Side-chain replacements in a nanobody against a DUF2493 domain-containing protein

A tyrosine on a helix was the landmark of this site on the target, a DUF2493 domain-containing protein. Beside it lay a histidine and a stretch of mostly nonpolar residues, with arginines at the far end.

Target sequence: MTGPYRVLVTGSRDWPASNVVWAALNNARDEALITGRSLVVVHGVCPTGADAQARDWCLTANGFVNGVTEEHHPANWRINGRRAGFIRNAHMVYLGADLCLAFIRNGSRGASHTAGLAEQAGIPVRRWTT

Starting nanobody: QVQLQESGGGLVQAGGSLRLSCAASGSNVNKEFITWYRQAPGKQREWVATMIFTGTLIYASSVEGRFTLSRDNAKNTVYLQMNSLKPEDTAVYYCNLETKTGEYWGQGTQVTVSS

Predicted complex (target, then binder):
């Protein structure tokens, strides 16, 4: 049961507080290091909000022995239409993670749904709301 | 070796019903992703419905209310019940199984809805 420490990031496209996302990821990296695992940040590649802020963190935090890597899951809007985001989010949870970080503004449907699926899958969820 | 076998297609008049089956072997359909797609001649493949790993059902707006996904774990089979069929539902229907080790497709089953 060793492989990379997988952290699933989900959040509102309009999440405002990048410092909150970065602090959460710093803590997750420390947890990975304590267990001797590299860190993989899993997210949906939204160009704004928590996904973008997590990507910015990964780019800034790069370059140590256990490195930070990203696992990208873009939605297939052409094939799956308006439901593509929900399907992509379900797929990320299905693949599994050691931790889910959820940044939910105003009860965002997408982020709330992903956090709920993670709970159903037995993935620990840490939530921030605004 | 994972294999999917679709069945249940055929010719039906508008307003009629059909039930498609997707029988899997070599992998369990429970707690995986099962998706039905369809493709009419000369058109791009269209998403119809998905059962995600929790059993939650998601439908394309064009079929919501008319089509129902279900699963029989004992037979390792997923069903697509299609009611109130319309000529625009005419297509080859494909079952797709996505697992952690791979993605698998059936051969397709023809559904033809006459007006």
């Amino acid at each position: 049961m060793t492989g990379p420490y997988r952290v699933l990031v989900t959040g509102s496209r309009d999440w405002p507080a990048s410092n909150v996302v970065w602090a959460a990821l710093n803590n997750a990296r420390d947890e990975a290091l304590i267990t001797g695992r590299s860190l993989v940040v899993v997210h949906g590649v939204c160009p704004t909000g928590a996904d973008a802020q997590a990507r910015d963190w990964c780019l800034t935090a790069n370059g140590f022995v256990n490195g930070v890597t990203e696992e990208h899951h873009p939605a297939n809007w052409r094939i799956n239409g308006r439901r593509a985001g929900f399907i992509r989010n379900a797929h990320m949870v299905y693949l599994g993670a050691d931790l889910c970080l959820a940044f939910i503004r105003n009860g965002s449907r997408g982020a709330s749904h992903t956090a709920g699926l993670a709970e159903q899958a037995g993935i620990p969820v840490r939530r921030w709301t605004t | 070796q994972v294999q999917l076998q679709e069945s249940g297609g055929g010719l039906v008049q508008a307003g009629g019903s059909l039930r498609l089956s997707c029988a899997a072997s070599g992998s369990n359909v429970n707690k995986e992703f099962i998706t039905w797609y369809r493709q009419a001649p000369g058109k791009q493949r269209e998403w119809v419905a998905t059962m995600i790993f929790t059993g939650t059902l998601i439908y394309a707006s064009s079929v919501e209310g008319r089509f129902t996904l279900s699963r029989d774990n004992a037979k390792n089979t997923v069903y697509l019940q299609m009611n109130s069929l319309k000529p625009e539902d005419t297509a080859v229907y494909y079952c797709n199984l996505e697992t952690k080790t791979g993605e698998y497709w059936g051969q397709g089953t023809q559904v033809t809805v006459s007006s």

All structures and outcomes here were computed, and none came from a binding measurement. Numbering is sequential along each chain rather than by an antibody scheme. Every replacement was in the binder, and each candidate was built on and compared with the reference, the best design up to that point.

The first candidate was E32S+F33W+I52S. In CDR1, E32 had hydrogen-bonded to the landmark tyrosine, target Y94, and F33 had rested against target A90, H91 and Y94; I52 in CDR2 had touched target A90 and L117. Predicted binding fell far behind that of the reference. No reliable pose emerged, and the loss could not be assigned to any one replacement.

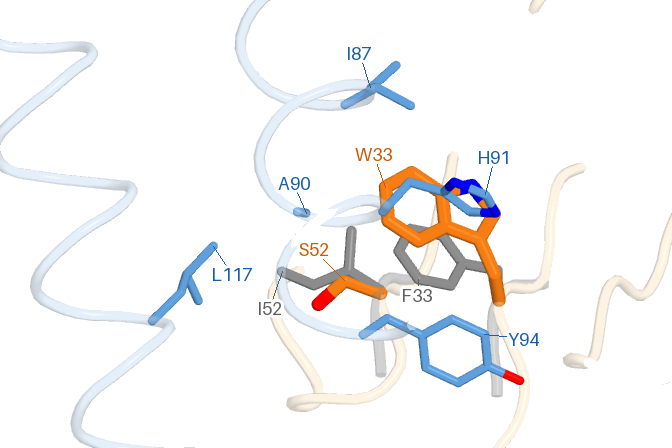
F33W and I52S overlaid on the earlier pose near target I87, A90, H91, Y94 and L117, with old side chains gray, new ones orange and target residues blue. Each close-up shows one of several predicted models, with close polar atoms joined by dashes; a bond that most other predictions lack is treated as absent in the text.

F33Y added a hydroxyl to the ring lying on target A90, H91 and Y94. It hurt modelled binding badly, and the complex could not be placed with confidence. The polar tip may have lacked a partner in a spot suited to a nonpolar ring edge.

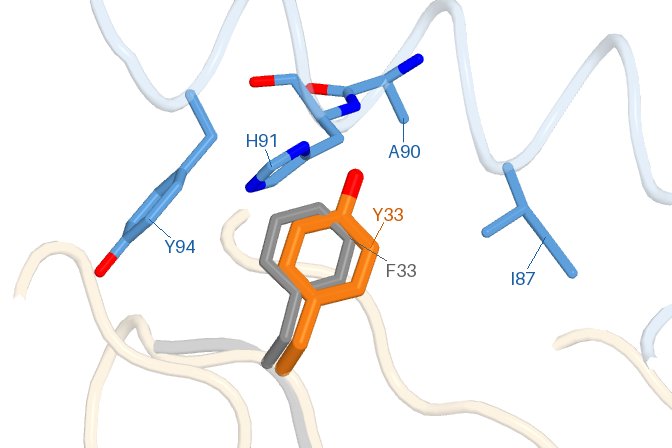
F33Y with target I87, A90, H91 and Y94.

F53M replaced the CDR2 ring that covered target A90, V93 and Y94. This lowered predicted affinity. Methionine kept V93 and Y94 but not A90, and binder I52 lost target L117, although framework W47 gained target I79. A flexible chain probably filled this patch less well than a flat ring.

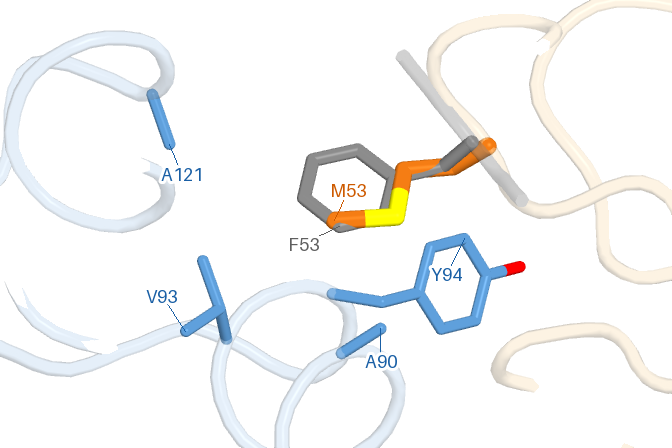
F53M with target A90, V93, Y94 and A121.

In I52Y+T54R+K100R, the old I52 had contacted target A90 and L117, while T54 had grazed target L117 and Q120. K100 in CDR3 had leaned on target Y94 and hydrogen-bonded to it through the backbone. The combination was expected to make binding much weaker. It gave no dependable pose; crowding by the larger side chains was a possible but unconfirmed cause.

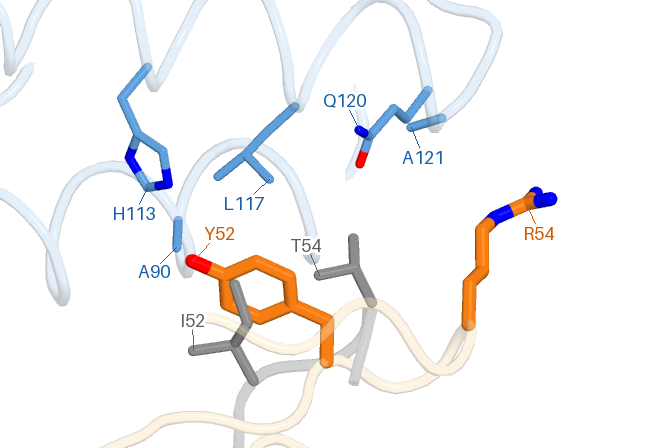
I52Y and T54R with target A90, H113, L117, Q120 and A121.

I52D put a carboxylate where isoleucine had met target A90 and L117. The candidate was predicted to bind far more loosely, and its placement was uncertain. Stripping water from a charge between nonpolar side chains was the likely cost.

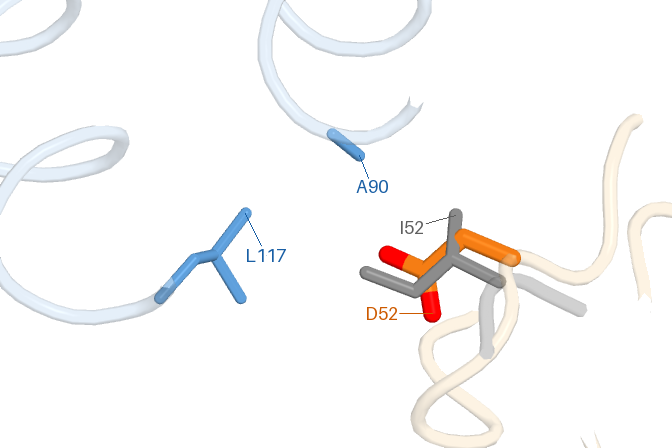
I52D with target A90 and L117.

F53L offered a branched aliphatic chain in place of the ring on target A90, V93 and Y94. Computed binding trailed the reference by a wide margin, with no trustworthy pose. Together with the methionine result, this suggested that hydrophobicity alone was insufficient and that the ring's shape or reach mattered.

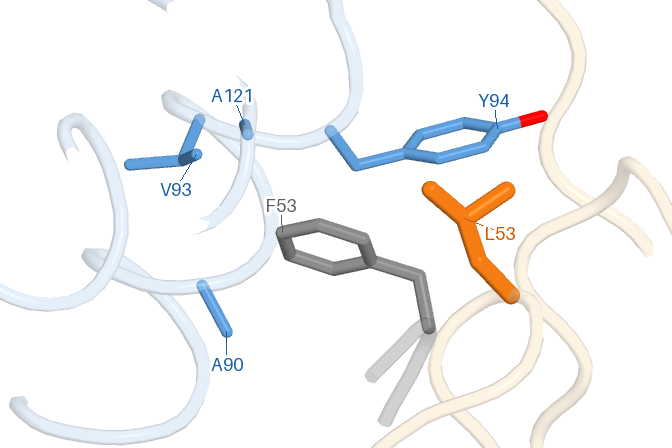
F53L with target A90, V93, Y94 and A121.

T50S removed a methyl group from a CDR2 residue that only brushed target I87. The replacement hurt predicted binding. Serine made no lasting target contact, binder F53 lost target A90, and binder I58 traded target R83 for I87. The methyl may have helped hold its neighbors in position.

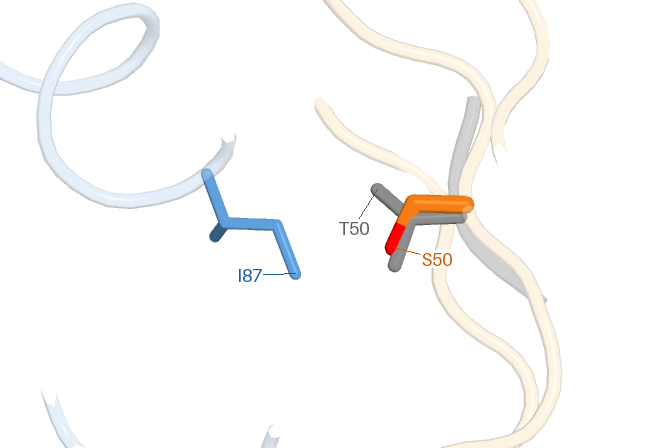
T50S with target I87.

Y59S shortened a CDR2 residue whose backbone hydrogen-bonded to target R83. It raised predicted affinity, and the candidate became the reference. The backbone bond survived, while binder W47 gained target I79 and binder I58 gained target I87. The smaller side chain perhaps let these neighbors settle closer, an indirect effect.

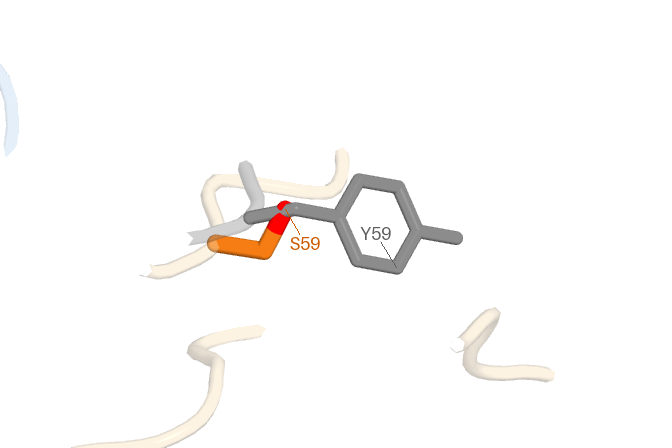
Y59S, with no target residue near enough to be drawn.

K31R+F33L+F53Y altered K31, which skimmed target Y94, along with both phenylalanines around target A90 and Y94. These replacements were expected to weaken binding greatly. No clear pose resulted. Both rings had already proved sensitive, which made them plausible causes, though neither was isolated here.

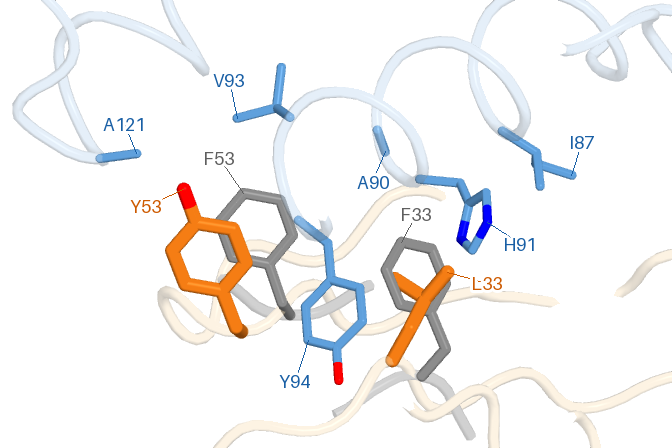
F53Y and F33L with target I87, A90, H91, V93, Y94 and A121.

E32V+F33W removed the glutamate that bonded to and lay against target Y94, and enlarged the ring on target A90, H91 and Y94. Modelled binding was about the same as before, so the reference stayed. W33 kept the old ring's partners, reached target I87 and formed a backbone hydrogen bond to Y94, which V32 hardly touched. Binder I52 gained target F86, F53 traded target A90 for A121, and K100 lost its backbone bond to Y94. Gains and losses may have cancelled.

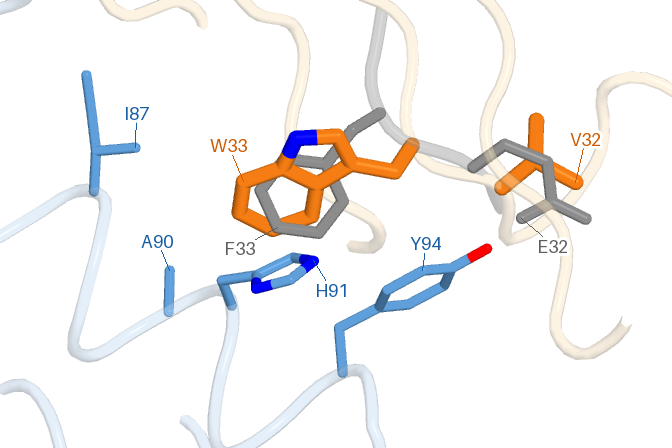
F33W and E32V with target I87, A90, H91 and Y94.

K31V+T54H changed two peripheral residues, K31 just reaching target Y94 and T54 just reaching target L117 and Q120. Predicted binding fell far short of the reference. There was no convincing pose, and such faint original contacts did not explain the loss.

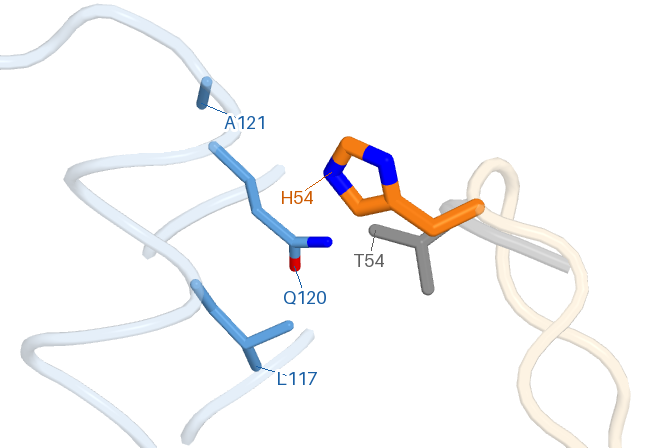
T54H overlaid on the earlier pose near target L117, Q120 and A121.

K100W replaced a lysine that lay along target Y94 and made hydrogen bonds with it, including to its backbone. The change severely hurt computed binding and left the pose unresolved. A rigid indole probably could not fit where the slender lysine had, nor reproduce its polar contacts.

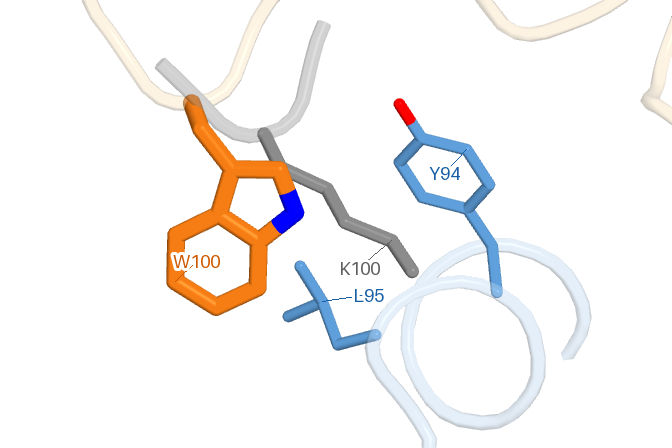
K100W overlaid on the earlier pose near target Y94 and L95.

K31R+F33Y+S59T changed the light touch on target Y94, the ring on target A90, H91 and Y94, and the residue whose backbone bonded to target R83. Predicted affinity dropped sharply, and no firm pose was found. F33Y had done as much alone, so little could be concluded about its companions.

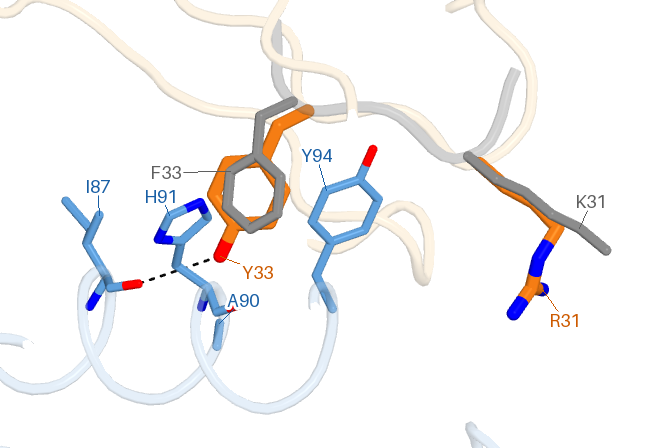
F33Y and K31R with target I87, A90, H91 and Y94.

E32K+F33W reversed the charge of the residue bonded to target Y94 and again enlarged the ring over target A90, H91 and Y94. The pair was expected to make binding tighter, and it was carried into the reference. W33 again added target I87 and a backbone bond to Y94, while K32 scarcely met Y94. Binder F53 exchanged target A90 for A121, and E98 gained packing on Y94 as K100 lost its packing and backbone bond there. This candidate differed from E32V+F33W only at position 32, so lysine was favored over valine, perhaps for its charge or its ease in solvent; direct contacts did not explain it.

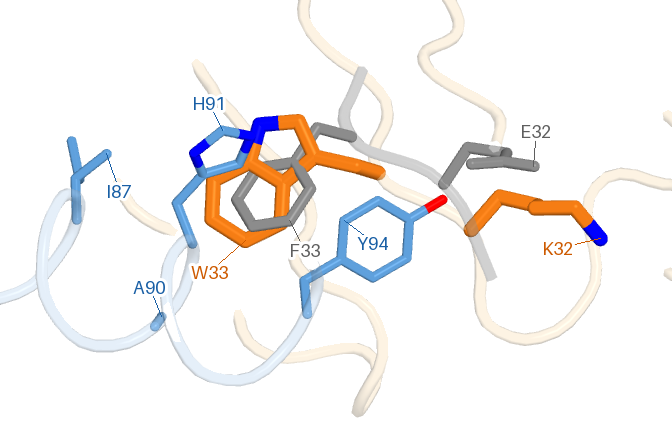
F33W and E32K with target I87, A90, H91 and Y94.

K31G+S59Y removed a side chain at the fringe of target Y94 and restored tyrosine where serine now only grazed target R83. The candidate was predicted to bind much like the reference, which was retained. G31 stayed marginal and Y59 made the backbone bond to R83, but binder F53, I58 and E98 lost packing on target A121, F86 and Y94, respectively. Serine's earlier advantage may have depended on context or been masked by K31G.

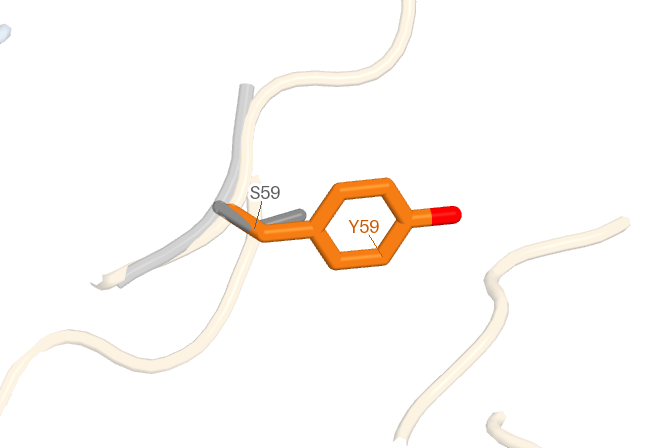
S59Y, with no target residue within drawing range.

In K31R+L57F+I58V, K31 had been on the edge of target Y94, L57 had made no stable target contact, and I58 had lain against target R83, F86 and I87. Predicted binding surpassed that of the reference, and all three were carried forward. R31 hydrogen-bonded to the backbone of target Q120, V58 kept the isoleucine's partners, and F57 still had no persistent contact. Arginine's reach offered a plausible explanation, but its contribution was not isolated.

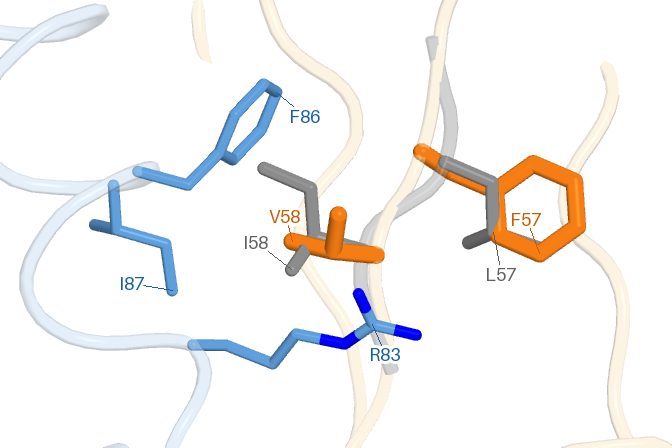
I58V and L57F with target R83, F86 and I87.

T54N+S59G+E98R changed T54, now resting on target Q120, and S59, lightly touching target R83. It also reversed the charge of CDR3 E98, which hydrogen-bonded to target H91, bonded through the backbone to Y94 and lay against both. The combination did great harm to modelled binding. N54 bonded to Q120, G59 remained marginal, and binder T50 and K100 gained target I87 and L95. However, R98 lacked the bond to H91 and the packing on Y94, and binder R31 lost its bond to Q120. Losing the acidic partner for histidine was a likely contributor, though it was not tested alone.

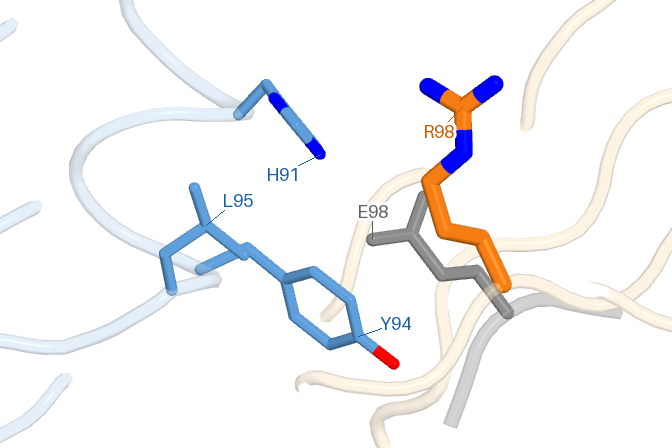
E98R with target H91, Y94 and L95.

The best design overall combined K31R+E32K+F33W+L57F+I58V+Y59S. It was predicted to bind far better than the starting nanobody, with a confidently modelled interface.

Final nanobody: QVQLQESGGGLVQAGGSLRLSCAASGSNVNRKWITWYRQAPGKQREWVATMIFTGTFVSASSVEGRFTLSRDNAKNTVYLQMNSLKPEDTAVYYCNLETKTGEYWGQGTQVTVSS

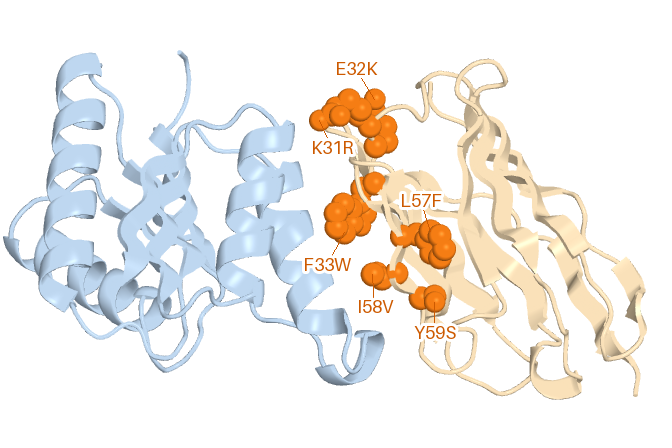
The whole final complex, with the target pale blue, the binder pale orange and side chains that differ from the start as orange spheres.

The predictions favored a nonpolar core over the target's helical face. That meant tryptophan at binder 33 on target I87, A90, H91 and Y94, paired with lysine at 32; isoleucine at 52 on target F86, A90 and L117; and phenylalanine at 53 on target V93, Y94, L117 and A121. Valine at 58 and framework W47 covered target R83 and I87, with threonine at 50 and serine at 59 nearby. Around this core, the favored design placed R31 at the backbone of target Q120, T54 against the same residue, E98 at target H91 and Y94, and framework E64 in salt bridges with target R82 and R83. W47 and E64 were never varied.

The predictions argued against tyrosine at binder 33, aspartate at 52, methionine or leucine at 53, serine at 50 and tryptophan at 100, each unfavorable alone. Arginine at 98 and serine or tyrosine at 52 were also disfavored, but only in combination with other replacements.